# A minibinder against an N-acetyltransferase domain-containing protein

The target is an N-acetyltransferase domain-containing protein. The site considered here joins a largely polar helix face, the loop that follows it with several exposed nonpolar side chains, and a short polar segment near the N terminus.

Target sequence: MYLTTERLKINRLHNTDWPLFQRLHQDPRTMEWIGDVPDDDDLQQRFTSRLAPWLKTSFHMLCVVLTVKATGEAIGMMGVNAEWKPYAQAEIGYTLLPHVCGQGYGSEALAAVCDFLLNECEFHKLKASVVEGNWASRRILEKNGFLLEGTLRDNYLLRGEWVNDWVFGRLNARA

The binder has 71 residues in three helices. Starting sequence: MTETQKEFIEDAKNMAEAVVPVGLKDLGWVYNFVQANIDQAASDEAKEDYTVFAKAFEETLKRLLEEKAAQ

Here is the predicted structure of the unmutated complex.
């Protein structure tokens, strides 16, 4: 799988992406809205599993790397958890390095990945969860046609604090 | 050979290159991944794709381990 946008190349995770994977998962700044920083053994297992071949029926996460075409810099990742059975749904997440936030890259990448999932894979519904207060991530979803479907109160612990989750969905127009 | 099979072969090589340096601790996961996807495949084409992956992974792994032992 290989996608392009105006400014980005979007490729599947490769074994040489380990340093980026570490930066995104072991930096408290990038994990601020996601979760606690994992230990090294857990992170290695996650990385290995995301190198495996992916089909829309897969149980493991599809992981893609976002690279700026002009500079060759890898700036973030997107993950897709397919729920092909029983209702053809998929959950999407994304993480960018702090220094590239606010430049529209997240919205641009999400548009391409959503097109792939809705049109090529034919998922019925895309889903995303965002911790309440993460307005930057919410804006990216809304620009890509996701609608707020609800707020889950005290949905999980993030650094010892109960947090609410905004739950978003986008239906396939062809459905 | 289909484009999906070509991608699965490349994924197999990529995965083998990732697991060898870390002492092969993730081999159990790879074995279970292959078996689960063959058993649960929605089509004969999908079963064949994962069989192609498994063969390429085993061949690459064997070659990389032999090269490492010769050093």
């Amino acid at each position: 799988m290989y996608l392009t946008t105006e400014r980005l190349k979007i490729n599947r995770l490769h074994n040489t992406d380990w340093p980026l994977f570490q930066r995104l998962h072991q930096d408290p700044r990038t994990m601020e809205w996601i979760g606690d920083v994992p230990d090294d053994d857990d992170l290695q297992q996650r990385f290995t599993s995301r190198l495996a071949p992916w089909l829309k029926t897969s149980f493991h996460m599809l992981c893609v790397v976002l690279t700026v075409k002009a500079t060759g810099e890898a700036i973030g990742m997107m993950g897709v958890n397919a729920e092909w059975k029983p209702y053809a749904q998929a959950e999407i997440g994304y993480t960018l390095l702090p220094h590239v936030c606010g430049q529209g890259y997240g919205s641009e990448a999400l548009a391409a990945v959503c097109d792939f999932l809705l049109n090529e894979c034919e998922f019925h519904k895309l889903k995303a969860s965002v911790v309440e207060g993460n307005w930057a991530s919410r804006r990216i979803l809304e620009k890509n046609g996701f609608l707020l479907e609800g707020t889950l109160r005290d949905n999980y612990l993030l650094r010892g604090e109960w947090v609410n989750d905004w739950v978003f969905g986008r239906l396939n127009a062809r459905a | 050979m289909t484009e999906t099979q070509k991608e699965f072969i490349e994924d197999a090589k990529n995965m083998a290159e990732a697991v060898v340096p870390v002492g092969l601790k993730d081999l159990g996961w790879v074995y279970n991944f292959v078996q689960a996807n063959i058993d649960q495949a929605a089509s004969d084409e999908a079963k064949e794709d994962y069989t192609v992956f498994a063969k390429a992974f085993e061949e690459t792994l064997k070659r990389l381990l032999e090269e490492k032992a010769a050093q």

All structures and binding changes described here come from computational prediction, and none from laboratory measurement. Each step makes one or more substitutions in the running best, which at first is the starting design.

## Step 1: E58S

Binder Glu58, in helix 3, has no persistent contact with the target. Computed against the running best, E58S is about flat for binding. Serine makes no contact either, which probably explains the indifference, and the substitution is not kept.

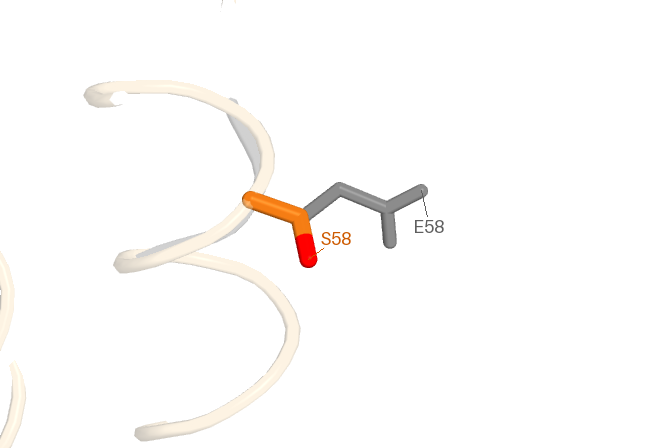
E58S, with the old side chain gray and the new one orange; target residues, blue in other close-ups, are too distant to be drawn. Only one of the repeated predictions is pictured each time, with dashes for its possible hydrogen bonds; some don't hold up in repeat predictions, and the text doesn't count them.

## Step 2: F8L+M15Q

In helix 1, binder Phe8 rests on target Pro53 and Leu55, while Met15 lies against target Thr48, Leu51 and Ala52. Once both are replaced, the binder is predicted to bind far more loosely, and the pair is dropped. The variant cannot be placed reliably on the target. Loss of nonpolar contact is a likely cause, though this step cannot divide the effect between the substitutions.

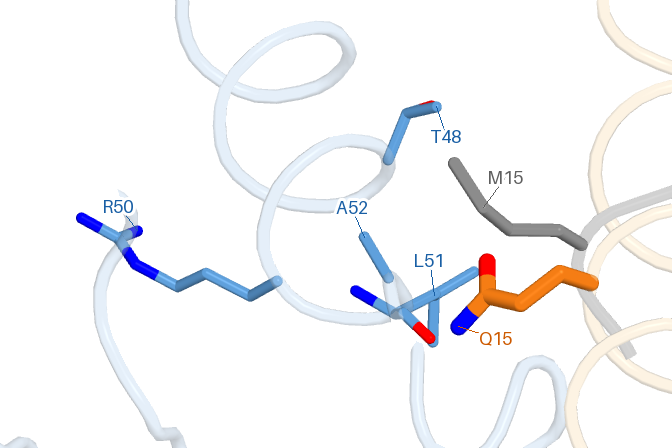
M15Q, with the variant laid onto the earlier pose, beside target Thr48, Arg50, Leu51 and Ala52.

## Step 3: N14D

Binder Asn14, in helix 1, touches target His14 and hydrogen-bonds to target Asn15. With N14D, the modelled binder appears to bind far less tightly, so asparagine stays. No dependable bound arrangement emerges. Aspartate has nearly the same shape but is charged and lacks the amide's hydrogen-bond donor, suggesting that this spot prefers a neutral amide.

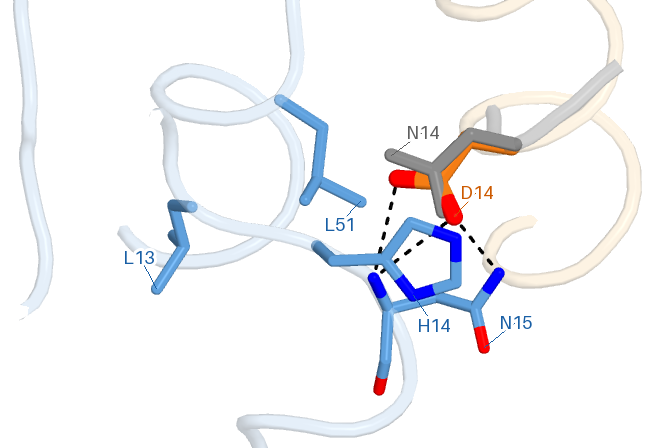
N14D beside target Leu13, His14, Asn15 and Leu51.

## Step 4: E7Y

Binder Glu7, in helix 1, hydrogen-bonds to the backbone of target Met1. When E7Y is introduced, the predicted complex is weaker, and the substitution is set aside. Tyrosine lies against target Arg12 and Pro53 and hydrogen-bonds to Arg12 and the Trp54 backbone, while binder Lys25 gains contact with target Gln44. These seemingly useful contacts do not explain the decline.

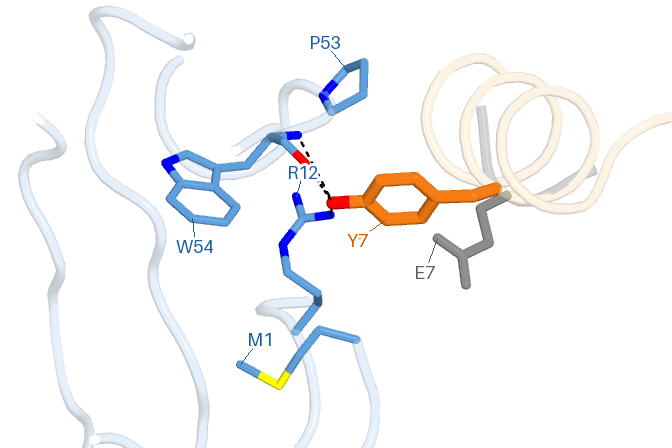
E7Y with target Met1, Arg12, Pro53 and Trp54.

## Step 5: F8L

Here binder Phe8, whose ring covers target Pro53 and Leu55, is replaced alone. Predicted binding moves downward, and phenylalanine is retained. Leucine still reaches Pro53 but loses Leu55, so the larger ring probably spans this loop better. The loss is milder than in step 2, implying that M15Q added to the damage there.

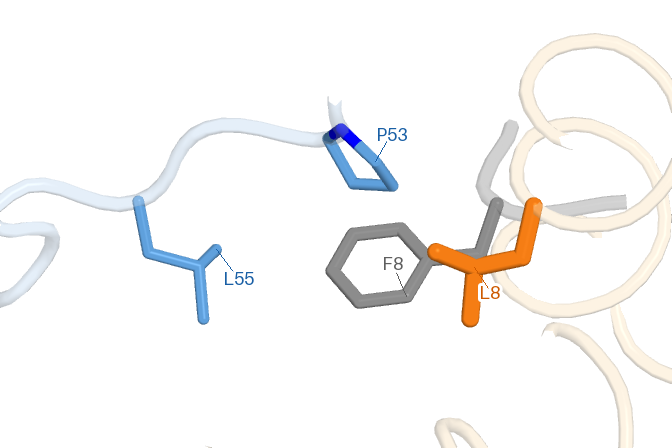
F8L with target Pro53 and Leu55.

## Step 6: A70K

Binder Ala70 sits at the end of helix 3, without a steady target partner. Against the running best, A70K leaves computed binding about level and is not carried forward. Lysine also stays out of the interface, so its charge presumably has little to act on.

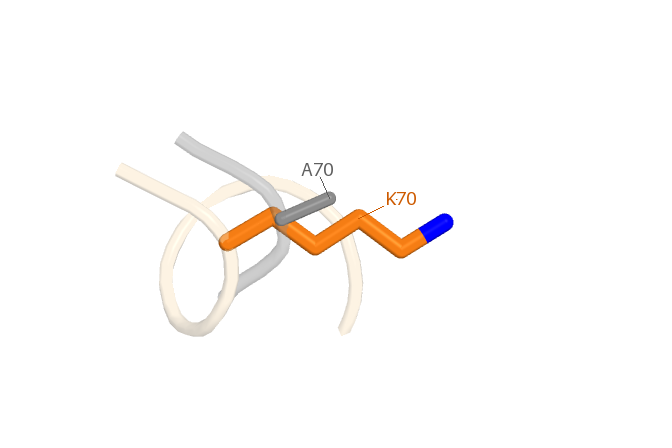
A70K, with no target residue near enough to be drawn.

## Step 7: K25S

Binder Lys25, in helix 2, forms a salt bridge with target Asp41. Once serine takes its place, the binder is expected to hold the target more loosely, so lysine stays. Ser25 makes no lasting contact, and binder Trp29 loses target Ala52, although binder Tyr50 gains contact with target Pro53 and a hydrogen bond to Ser58. Losing the long, charged side chain near Asp41 plausibly outweighs those gains.

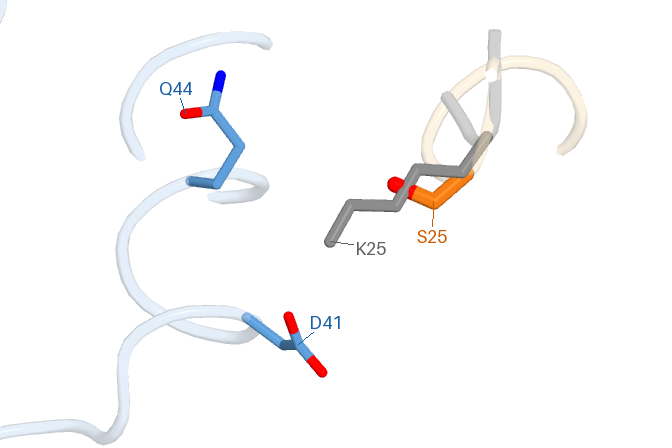
K25S with target Asp41 and Gln44.

## Step 8: W29S

Binder Trp29, in helix 2, lies across target Gln45, Ser49 and Ala52. With W29S, the binder appears in the prediction to bind less tightly, and the starting design remains the running best. Serine engages none of these residues. Binder Ala42 now meets target Thr57, and Tyr50 gains the same contacts as in step 7, but these apparently cannot replace the broad indole surface.

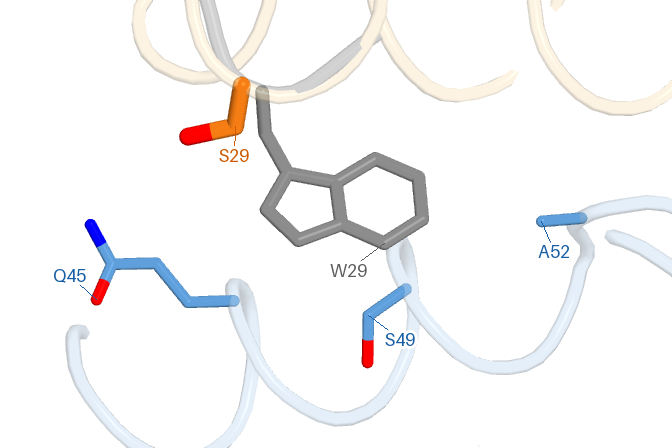
W29S with target Gln45, Ser49 and Ala52.

## Step 9: K13V+V22L

In helix 1, binder Lys13 has no regular target contact, while Val22 touches target Gln44. When K13V+V22L is introduced, the modelled complex is tighter, and this variant becomes the running best.

Val13 stays off the target, whereas Leu22 reaches target Trp18 as well as Gln44. Nearby, binder Leu24 meets target Gln44 and Thr48, and binder Lys25 loses its salt bridge. Binder Asp26 trades its contact and hydrogen bond with target Thr48 for a backbone hydrogen bond to Gln45. Leucine's longer reach may contribute, but neither substitution is tested alone, so the gain belongs to the pair.

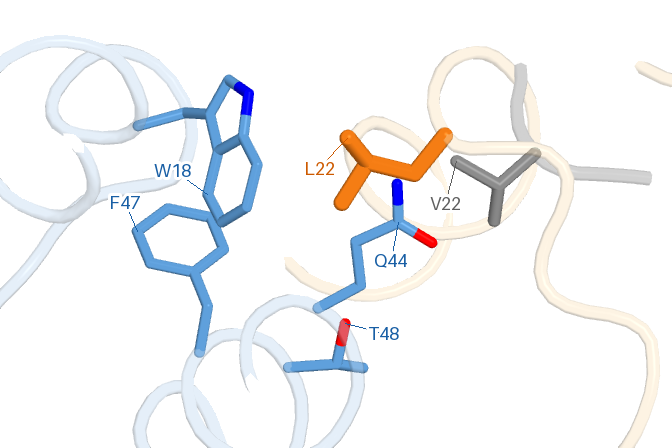
V22L with target Trp18, Gln44, Phe47 and Thr48.

## Step 10: L22M

Binder Leu22 now sits against target Trp18 and Gln44. Predicted binding shows no clear movement with L22M, and leucine stays. Methionine keeps both partners and adds target Phe47. Binder Lys25 hydrogen-bonds to target Gln44 and Asp26 returns from target Gln45 to Thr48, but binder Leu24 loses its contacts. The exchanges may cancel, leaving either nonpolar side chain suitable.

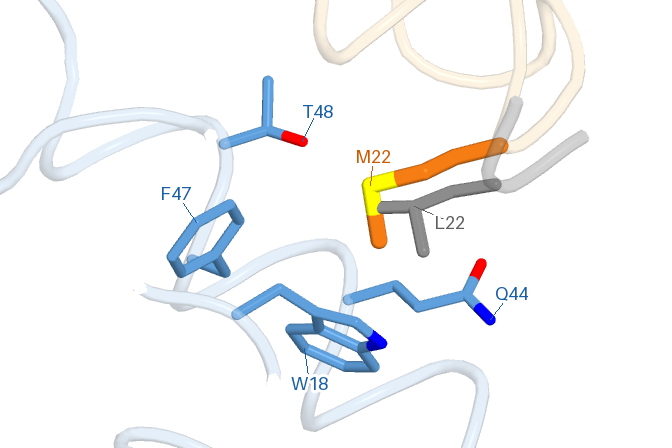
L22M with target Trp18, Gln44, Phe47 and Thr48.

## Step 11: D26H

Binder Asp26, in helix 2, hydrogen-bonds through its backbone to target Gln45. Computed against the running best, D26H is positive for binding and is carried forward.

Histidine hydrogen-bonds to target Gln44 and Gln45 and nestles against them and Thr48. Binder Lys25 recovers its salt bridge with target Asp41, Leu22 reaches target Phe47 and Trp29 meets target Gln45, while binder Leu24 disengages. Removing a negative charge near Asp41 probably helps, perhaps alongside the new hydrogen bonds.

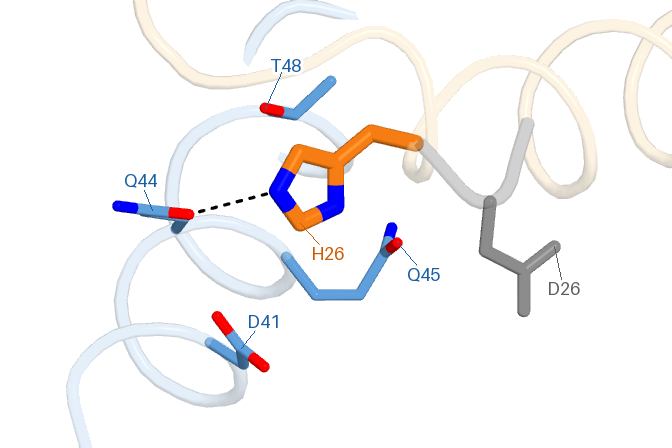
D26H with target Asp41, Gln44, Gln45 and Thr48.

## Step 12: N37L

Binder Asn37, farther along helix 2, has no stable target contact. Once it becomes leucine, the binder is predicted to bind more tightly, giving a new running best.

Leu37 leans on target Phe59 and His60, and engaging these rings is a likely source of the gain. Other contacts shift too: binder Phe8 gains target Leu55, His26 gains target Asp41, Trp29 exchanges target Ala52 and His60 for Thr48, and binder Phe33 leaves target Pro53.

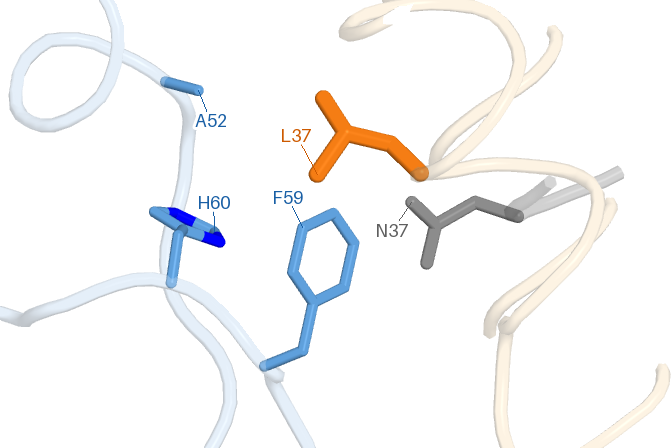
N37L with target Ala52, Phe59 and His60.

## Step 13: H26K

In the running best, binder His26 rests against target Asp41. With H26K, the modelled binder appears to bind about as tightly, and histidine is kept. Lys26 forms a salt bridge with Asp41 while binder Lys25 loses its own, so the charge pair seems merely to change hands. The tolerance of both histidine and lysine fits the idea that avoiding an acid matters most here.

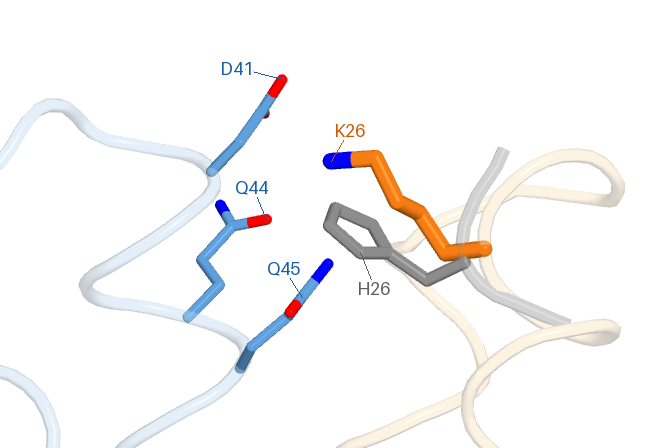
H26K with target Asp41, Gln44 and Gln45.

## Step 14: N14D+L37N

Binder Asn14 now makes a hydrogen-bond network with target His14 and Asn15, and Leu37 contacts target Phe59 and His60. When N14D+L37N is introduced, the predicted complex is far weaker, and the pair is discarded.

Asp14 remains against both partners but loses the hydrogen bond to His14 and the one between its own backbone and Asn15. Asn37 disengages, the step 12 shifts at binder His26, Trp29 and Phe33 reverse, and Phe33 loses target Ser49. Both substitutions may contribute, though step 3 suggests that N14D could cause a large loss alone.

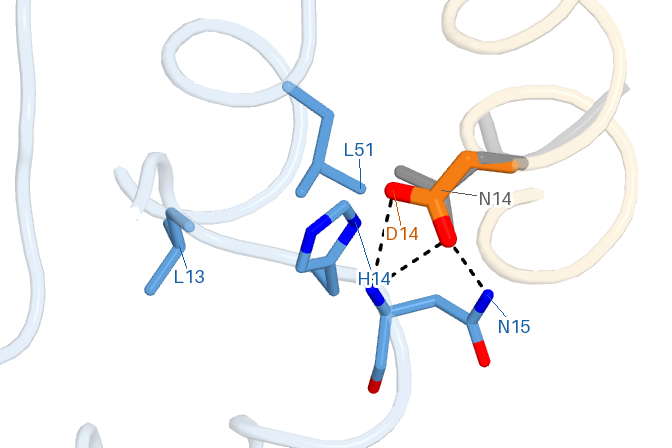
N14D with target Leu13, His14, Asn15 and Leu51.

## Step 15: L37N+I38V

Binder Leu37 lies on target Phe59 and His60, while its helix 2 neighbour Ile38 has no steady partner. Predicted binding moves neither clearly up nor down with L37N+I38V, and the running best stands. This time Asn37 touches Phe59 and hydrogen-bonds to His60, while Val38 stays off the target. Engaging this patch may therefore matter more than leucine itself, although the contacts do not explain why asparagine manages it here.

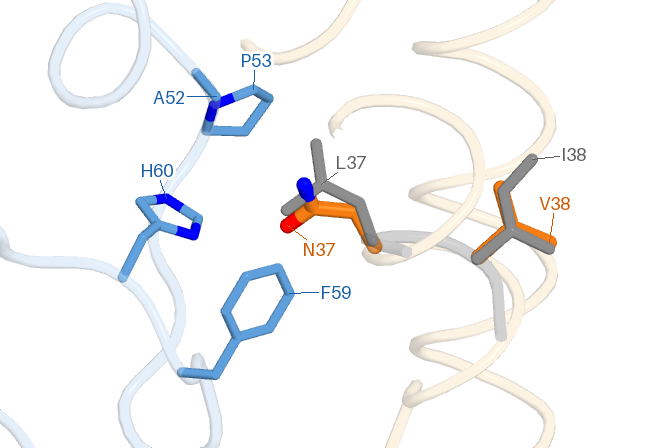
L37N+I38V with target Ala52, Pro53, Phe59 and His60.

## Step 16: E17L

Binder Glu17, in helix 1, hydrogen-bonds to target Asn15. Computed against the running best, E17L is strongly negative for binding and is not kept. The variant has no trustworthy placement from which to read contacts. Leucine's side chain cannot accept a hydrogen bond, so losing the polar link to Asn15 is a reasonable explanation.

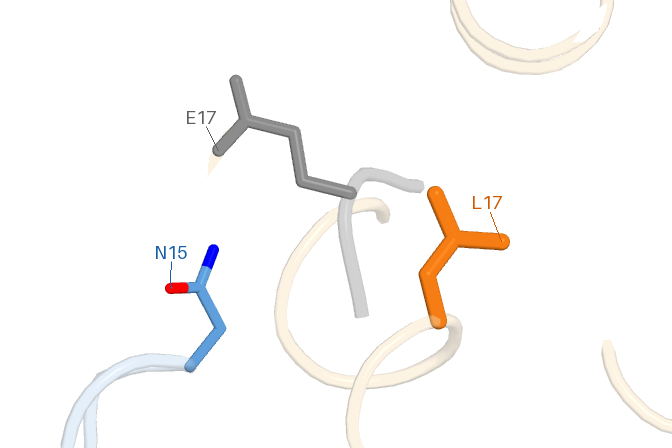
E17L, with the variant laid onto the earlier pose, beside target Asn15.

## The design carrying K13V+V22L+D26H+N37L

The overall best is the variant from step 12, which has a confidently modelled interface and is predicted to bind far better than the starting design.

Final sequence: MTETQKEFIEDAVNMAEAVVPLGLKHLGWVYNFVQALIDQAASDEAKEDYTVFAKAFEETLKRLLEEKAAQ

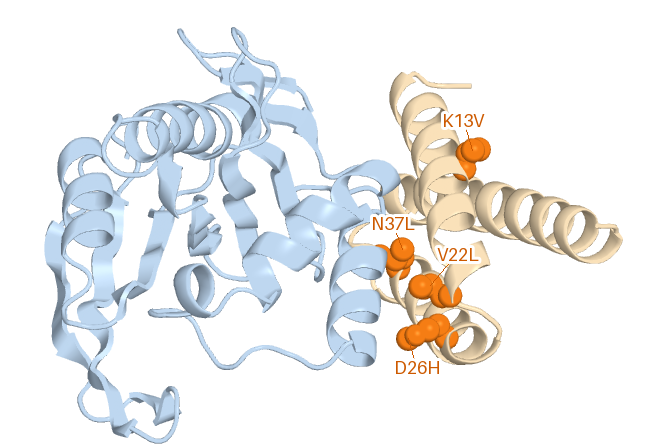
The whole final complex, with the target pale blue, the binder pale orange and side chains that differ from the start as orange spheres.

## What this target wants from a binder

On helix 1, the predictions favor polar partners for target His14 and Asn15: a neutral amide at binder position 14 and a hydrogen-bond acceptor such as glutamate at 17. They also favor an aromatic ring at 8 over target Pro53 and Leu55 and, on less direct evidence, methionine at 15. Leucine and methionine serve about equally at 22. Binder Asp11 pairs with target Arg12, but its contribution is untested.

On helix 2, they favor lysine at 25 near target Asp41, histidine or lysine at 26, a broad aromatic at 29, and a side chain at 37, such as leucine, that reaches target Phe59 and His60. Binder Phe33, together with Tyr50 and Phe53 in helix 3, also lines the target loop, though none of these is varied.

The changes to avoid, by these predictions, are aspartate at binder position 14 or 26, leucine at 17, tyrosine at 7, and smaller side chains at 8, 25 or 29. Substitutions outside the interface, at 58 and 70, leave computed binding essentially unchanged.